# Design review: a minibinder for a soybean pentacotripeptide-repeat region

The starting design is a 68-residue minibinder with three helices, and it has no reliably placed position on its target, the pentacotripeptide-repeat region of a PRORP domain-containing protein from Glycine subgen. Soja. All structures and outcomes here are computed predictions, untested by experiment.

Target: MSPQRNDSGSVEGGGCLDCNLWDKMVGLGLKPNIVTFNALINGFCKKKMIKEARKLFDDIAEQDLVPNAITFNTMIDAFCKAGMMEEGFALCNSMLDEGIFPNVSTYNCLIAGLCRNQNVRAAKKLLNEMENYELKFFQMFPPIIA

Starting design: SEKLKKIEKLEKEFSEQAKKANKENYEQVKKDFPNLSDKEAKSLARIITSLQGPPEELEYRKQLILLQ

Predicted complex (target, then binder):
Amino acid sequence: MSPQRNDSGSVEGGGCLDCNLWDKMVGLGLKPNIVTFNALINGFCKKKMIKEARKLFDDIAEQDLVPNAITFNTMIDAFCKAGMMEEGFALCNSMLDEGIFPNVSTYNCLIAGLCRNQNVRAAKKLLNEMENYELKFFQMFPPIIA
Amino acid sequence: SEKLKKIEKLEKEFSEQAKKANKENYEQVKKDFPNLSDKEAKSLARIITSLQGPPEELEYRKQLILLQ
Repeated sequence: MSPQRNDSGSVEGGGCLDCNLWDKMVGLGLKPNIVTFNALINGFCKKKMIKEARKLFDDIAEQDLVPNAITFNTMIDAFCKAGMMEEGFALCNSMLDEGIFPNVSTYNCLIAGLCRNQNVRAAKKLLNEMENYELKFFQMFPPIIA
Repeated sequence: SEKLKKIEKLEKEFSEQAKKANKENYEQVKKDFPNLSDKEAKSLARIITSLQGPPEELEYRKQLILLQ
């Protein structure tokens, strides 16, 4: 909670904070895993360092790891909030290519992004398609109450 | 077997339907939302297509065939 930790010696928006967890784990003999990457990516996204977050996302494959729904949704949300809708859409398609099905959170990020970028009609179209999809999903996989 | 033939037919029908729907959705998105870039329109159309013909639906229907 100290403001001086954020200002002390490190480049503001710098990669030091994002590498600190990584360096600690390696120093302890631990291998970074997808949870490690998700935490680091989320940290970069919270600081609005989207390019750095994207580079870290791309590095996941170099570690022989596979992004999961949390990984994709974190990046998609960051792109959409930054107005980078082309990148958000493309990442959602990559999610589909990897066989990871987007969920309600994924689509809500895209819809909100479209609204922020004055594409209200496209947002409404996507919302309608999502609602139809949810009806189909519940018919195929009804909630189990017992 | 007959079950495998039904599954192969279903997979082919799903693929052909998705390809046709994606082309139609892309043209409709370009027409309806001309302010989107071509890459945005392509990506959005693919997303819409996957919602209209979800991959989960194909897997569900394949399992129904196996249970017959």

Each mutant is made from the best design so far, the incumbent, and compared with it. Residues numbered up to 68 are the binder's, and higher numbers are the target's.

## 1. S37T, I48F, E56Q

These substitutions fall in a loop, helix 2 and helix 3 respectively, with no known target partners. Once they are made, the predicted interaction is undermined. The binder remains unplaced, so contacts offer no explanation.

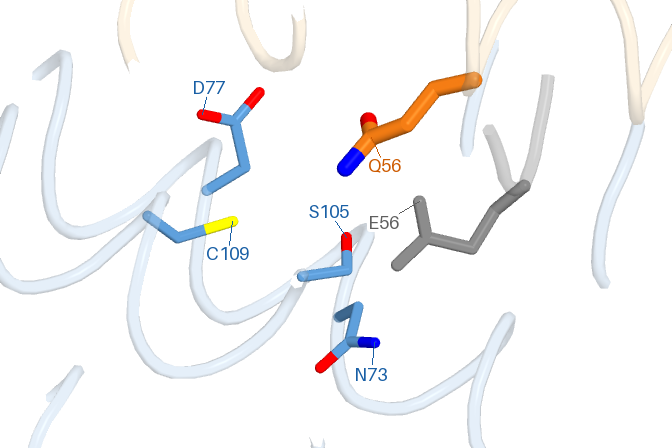
E56Q near target N73, D77 and C109, with the old binder overlaid on the new pose (old side chain gray, new orange, target blue). In every panel, a dashed line is a polar contact in that particular model; the text counts only contacts that most of the models share.

## 2. I48V, S50N, E56K

Helix 2 gets a smaller hydrophobe and an amide, while position 56 reverses charge. None of the old residues has an established contact. In silico, affinity declines relative to the incumbent, and the pose stays uncertain.

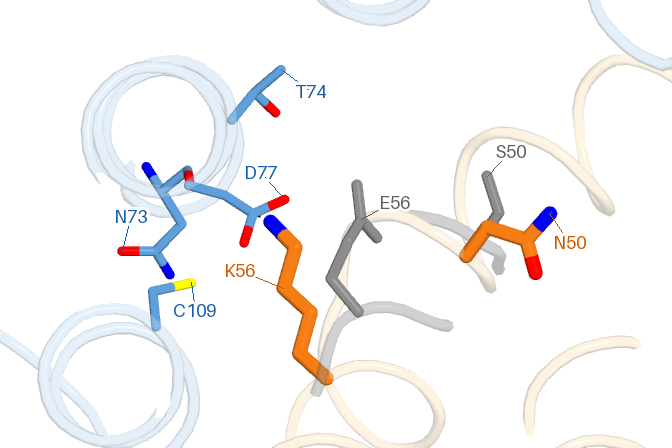
E56K and S50N near target N73, T74 and D77, with the old binder overlaid on the new pose.

## 3. D32E, L51I, E56D, E57D

These conservative substitutions span all three helices, again without known partners. The predicted result is a setback. Adjusting side-chain length and branching yields no dependable binding mode.

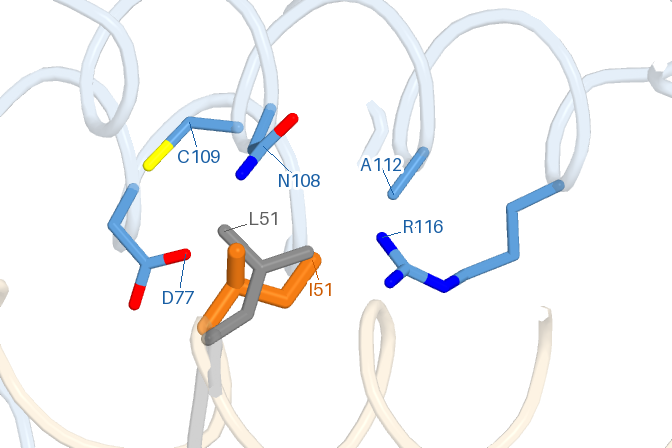
L51I near target D77, N108 and A112, with the old binder overlaid on the new pose.

## 4. L44A, R46Y, I47L, P55F

Three substitutions reshape helix 2 and one replaces a helix 3 proline, all at sites without defined contacts. The mutant should bind less avidly than the incumbent. Its placement is too doubtful to suggest why.

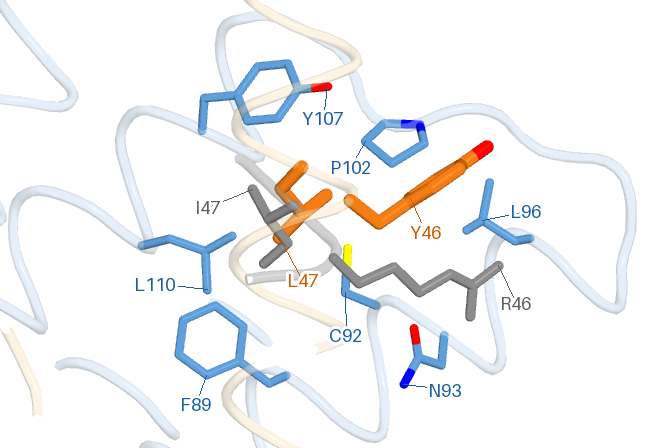
I47L and R46Y beside target F89, N93, L96 and Y107.

## 5. K39R, E40K, I47W, E56P

Helix 2 gains positive charge and a bulky ring, and helix 3 gains a proline. The old residues have no assigned partners. With these in place, the modelled interaction weakens, and the binder still finds no settled site.

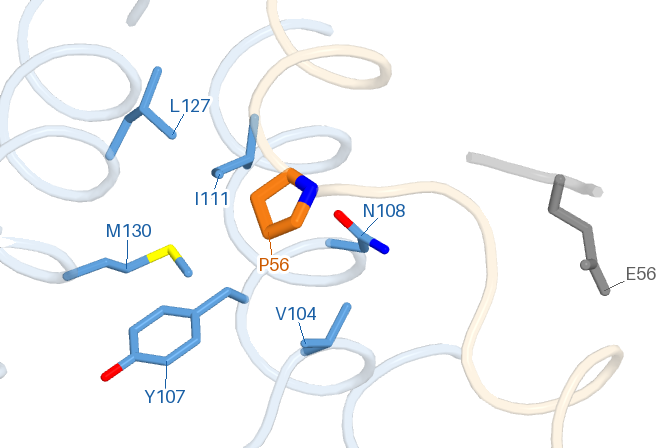
E56P near target V104, Y107 and I111, with the old binder overlaid on the new pose.

## 6. K5E, F33A, E56Q

A helix 1 charge is reversed, a loop phenylalanine is trimmed, and position 56 becomes neutral, none with a known prior contact. Computed affinity improves greatly, and this mutant becomes the incumbent.

A defined pose appears, with helix 2 lying along target residues including F89, L96, Y107 and E129. Binder A33 touches target N119, while Q56 rests against F101 and hydrogen-bonds to Y133. E5 makes no lasting contact. A neutral amide plausibly suits those aromatic neighbours, but mutant 1 also had E56Q, so it is not sufficient in every setting.

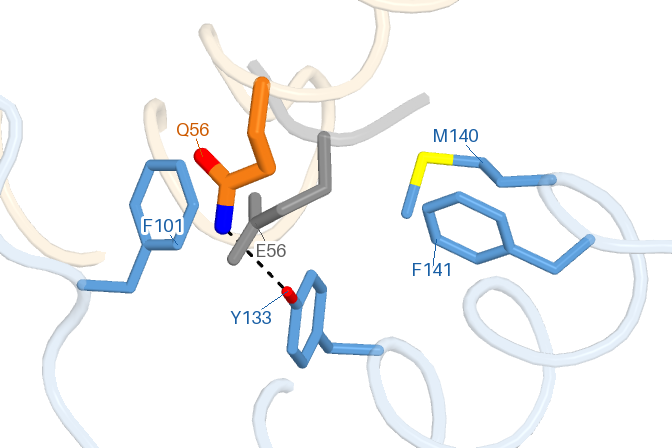
E56Q beside target F101, Y133 and M140.

## 7. A33Q, S43R, Y60V

Binder A33 touches target N119, S43 lies against F89 with a backbone hydrogen bond to N93, and Y60 meets F141. The prediction is a major setback, and the defined pose disappears. Arginine may crowd the space serine occupies, and valine may not reach as far as tyrosine.

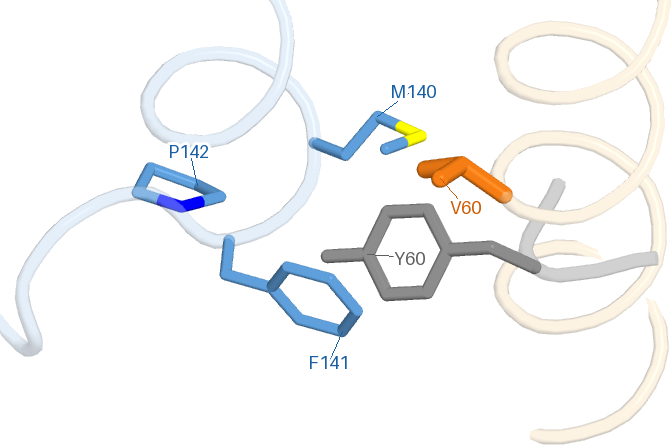
Y60V near target M140, F141 and P142, with the mutant overlaid on the earlier pose.

## 8. D32E, A33N, L36M, Q52L

Binder D32 contacts target R121 and A122, while A33 and L36 meet N119. Q52 hydrogen-bonds to E129 and makes a backbone hydrogen bond with K136. This mutant should bind far less avidly than the incumbent, and it cannot be placed reliably. Leucine cannot replace the amide's bond to E129, which is one possible cause.

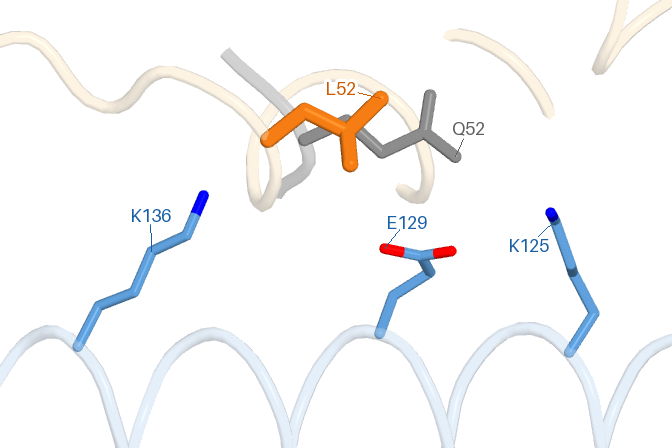
Q52L beside target K125, E129 and K136.

## 9. E40H, I47V, Y60I

Binder E40 lies against target E86 and F89 and hydrogen-bonds to the E86 backbone. I47 nestles among F89, C92, Y107 and L110, and Y60 touches F141. Once these substitutions are made, the predicted interaction is badly undermined and the pose becomes uncertain. Smaller side chains at 47 and 60 may leave hydrophobic surface poorly covered.

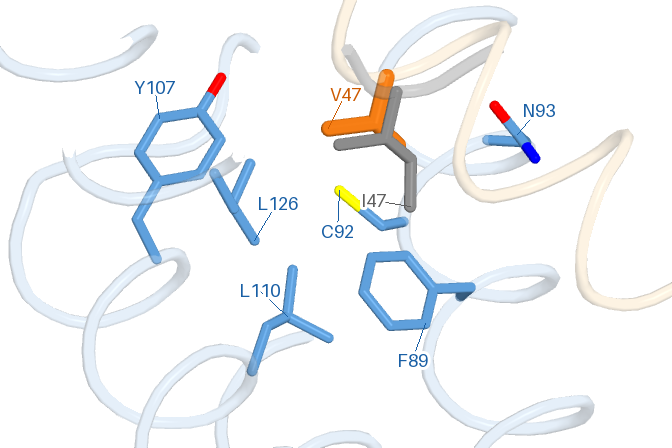
I47V among target F89, C92, Y107 and L110.

## 10. A33M, E40Q, I47V

Binder A33 borders target N119, E40 borders E86 and F89, and I47 occupies the hydrophobic patch around Y107. In silico, affinity falls far below the incumbent's.

This time a pose survives. M33 contacts target R121 and A122, Q40 hydrogen-bonds to E86, and V47 keeps the old partners and adds L126. Binder L44 gains A122 and L126, but N35 and L36 lose N119. Methionine may displace the loop, and the added contacts evidently do not ensure a better fit.

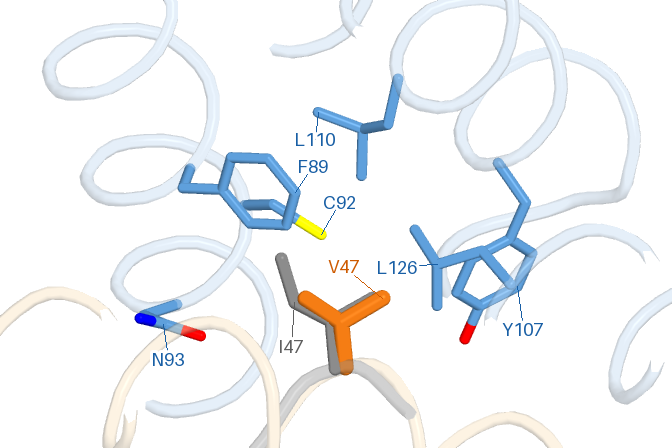
I47V beside target F89, Y107, L110 and L126.

## 11. R46Q, I47L, S50I, L51W

All four sites face the target from helix 2. R46 forms a salt bridge with target D97, I47 sits by F89 and Y107, S50 touches L96, and L51 contacts Y107, E129, M130 and Y133. The computed outcome is a severe setback, with no dependable pose. Removing the salt bridge or forcing tryptophan into an enclosed site could each contribute.

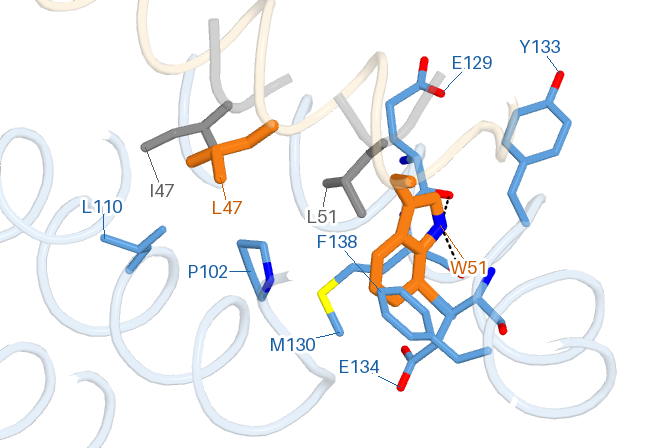
L51W and I47L near target L110, E129, M130 and Y133.

## 12. D32I, I47Y, I48V, Y60W

Binder D32 adjoins target R121 and A122, I47 the F89 patch, I48 K125 and E129, and Y60 F141. The mutant is expected to bind much less avidly than the incumbent, and its position is unresolved. Tyrosine may be too large at 47, and isoleucine removes a negative charge beside R121.

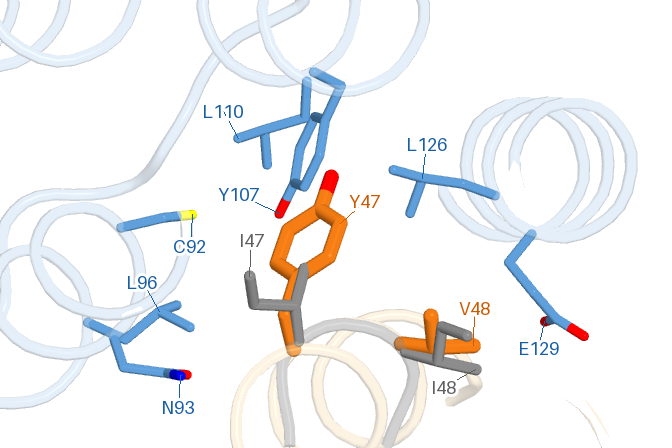
I47Y and I48V near target C92, Y107 and L126, with the mutant overlaid on the earlier pose.

## 13. S15A, E16K, K19E, I48F

The three helix 1 residues have no persistent target contact, while I48 rests against target K125 and E129. After these substitutions, the modelled interaction is much weaker and the pose is lost. Contacts do not identify the cause, and the helix 1 changes could act through the binder's own fold.

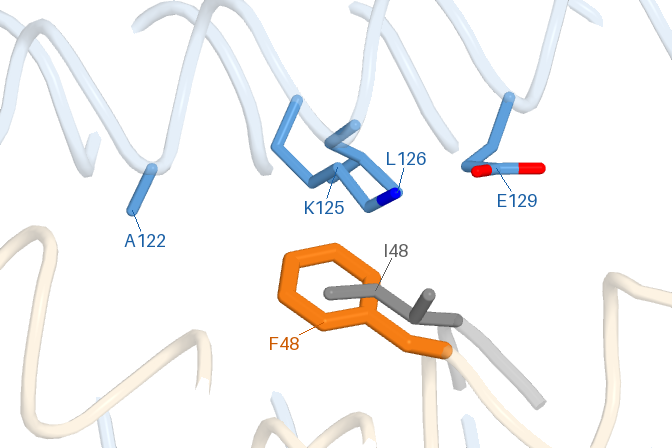
I48F near target K125, L126 and E129, with the mutant overlaid on the earlier pose.

## 14. V29L, L36M, I48F, S50Y

Binder V29 has no regular partner, L36 touches target N119, I48 meets K125 and E129, and S50 meets L96. Predicted affinity improves, making this the incumbent.

L29 grazes target A122, M36 keeps N119, F48 lies against K125 and L126, and Y50 covers L96. Binder A33 and N35 lose their interactions with N119, and I47 loses L110. The rings may bury more nonpolar surface. However, I48F and L36M also appear in losing mutants, so their value probably depends on the accompanying substitutions.

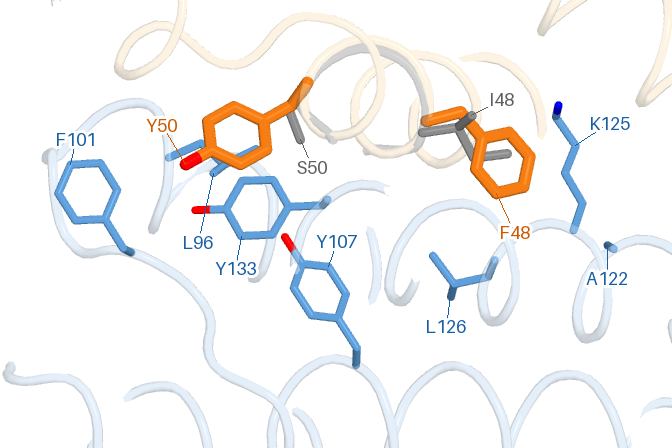
I48F and S50Y beside target L96, K125 and L126.

## 15. S37T, G53F, L67A

Loop residue S37 only brushes target E86, while G53 in the next loop and L67 in helix 3 have no stable contact. The predicted result is an improvement, and all three are carried forward.

Their own contacts are essentially unchanged. Elsewhere, binder S43 gains a hydrogen bond to target N93 and E57 meets K136, although E40 comes close to the like-charged E86. The benefit is probably indirect, perhaps through altered loop geometry.

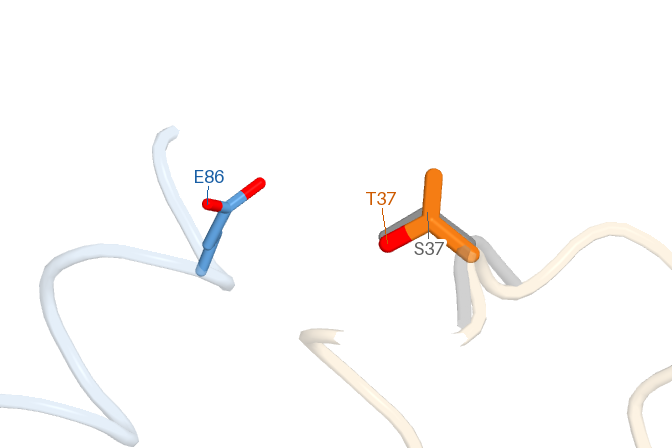
S37T beside target E86.

## 16. L29M, Y50W, L51A

Binder L29 skims target A122, Y50 now covers L96 and P102, and L51 fits against Y107, E129 and Y133. This mutant should bind far less avidly than the incumbent.

M29 still skims A122, and W50 extends to target F101 and Y133, but A51 hardly reaches leucine's former partners. The S43 hydrogen bond to N93 and the E57 contact with K136 are lost. Alanine likely leaves a gap that the larger neighbouring ring cannot make up for.

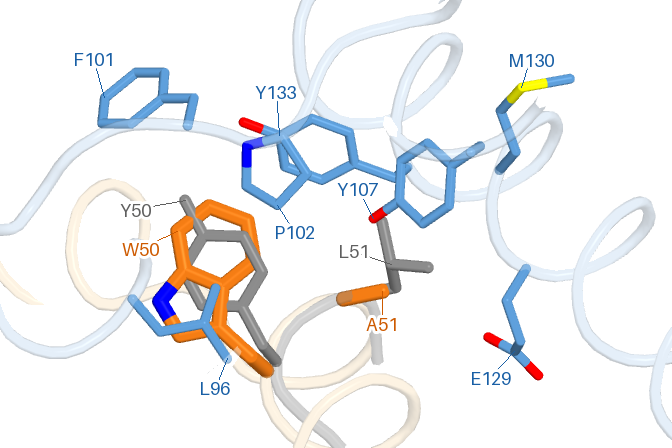
Y50W and L51A beside target L96, F101, Y107 and Y133.

## 17. L44I, P54R, Q56H

Binder L44 spans target F89 and L114, P54 leans on Y133, and Q56 touches F101 while hydrogen-bonding to Y133. Once these are replaced, the predicted interaction is sharply undermined.

I44 retains only F89, R54 stays against Y133, and H56 keeps F101 without the hydrogen bond. Binder T37 gains a hydrogen bond to target E86, but S43 loses one to N93. The missing L114 contact and Y133 bond are plausible costs.

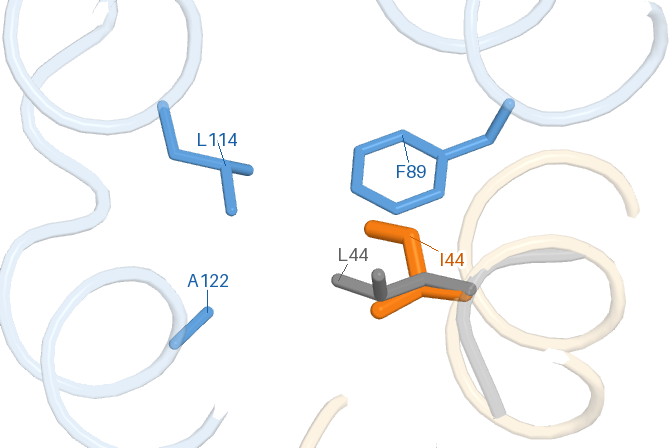
L44I beside target F89, L114 and A122.

## 18. N25Q, N35K, L44Q

Binder N25 lightly touches target K125, loop residue N35 brushes N117 and N119, and L44 bridges F89 and L114. In silico, affinity drops steeply relative to the incumbent.

Q25 hydrogen-bonds to K125, K35 has no sustained contact, and Q44 keeps only F89. Binder K39 also loses its salt bridge with target E86. As in mutant 17, position 44 loses L114, suggesting that the site prefers leucine's shape and nonpolar character.

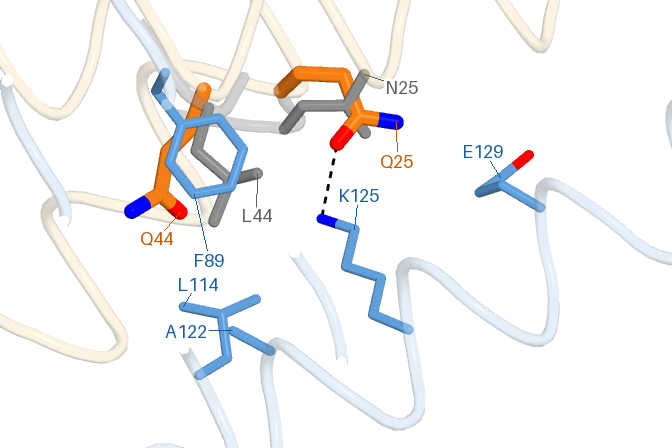
L44Q and N25Q near target F89, L114 and K125.

## What this target wants

The best design is mutant 15, which has a confidently modelled interface and is predicted to bind far better than the start. It carries K5E, V29L, F33A, L36M, S37T, I48F, S50Y, G53F, E56Q and L67A.

Final design: SEKLEKIEKLEKEFSEQAKKANKENYEQLKKDAPNMTDKEAKSLARIFTYLQFPPQELEYRKQLILAQ

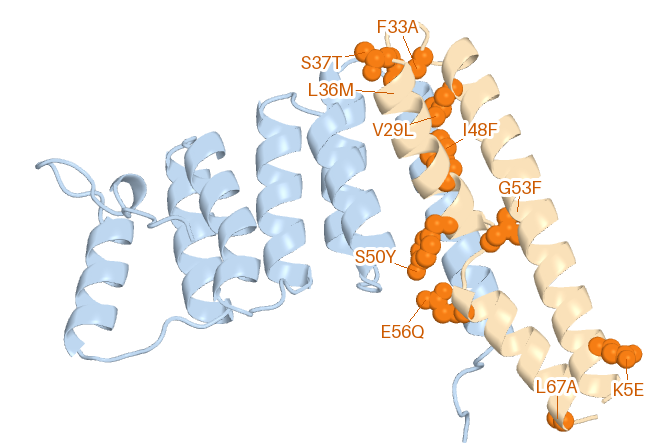
The final complex, with the target pale blue, the binder pale orange and side chains that differ from the start as orange spheres.

Substitutions were always made in groups, so preferences at single positions are inferences. The predictions favor a hydrophobic face on helix 2, with binder L44 against target F89 and L114, I47 against F89, C92 and Y107, and L51 against Y107, E129 and Y133. Every mutant altering one of these three fares worse. Aromatic rings fit alongside them, with F48 on target K125 and L126, and Y50 on L96 and P102.

Around that core, the predictions favor matched polar partners. Binder K39, R46 and E57 form salt bridges with target E86, D97 and K136 respectively. Small S43 hydrogen-bonds to N93, and the amides of Q52 and Q56 bond to E129 and Y133. At the edges, binder D32 meets target R121, M36 meets N119, P54 meets Y133, and Y60 meets M140.

The results argue against resizing or reshaping the core at 44, 47 and 51, enlarging A33 or S43, replacing Y60, or giving up the polar pairings simply to add contact elsewhere.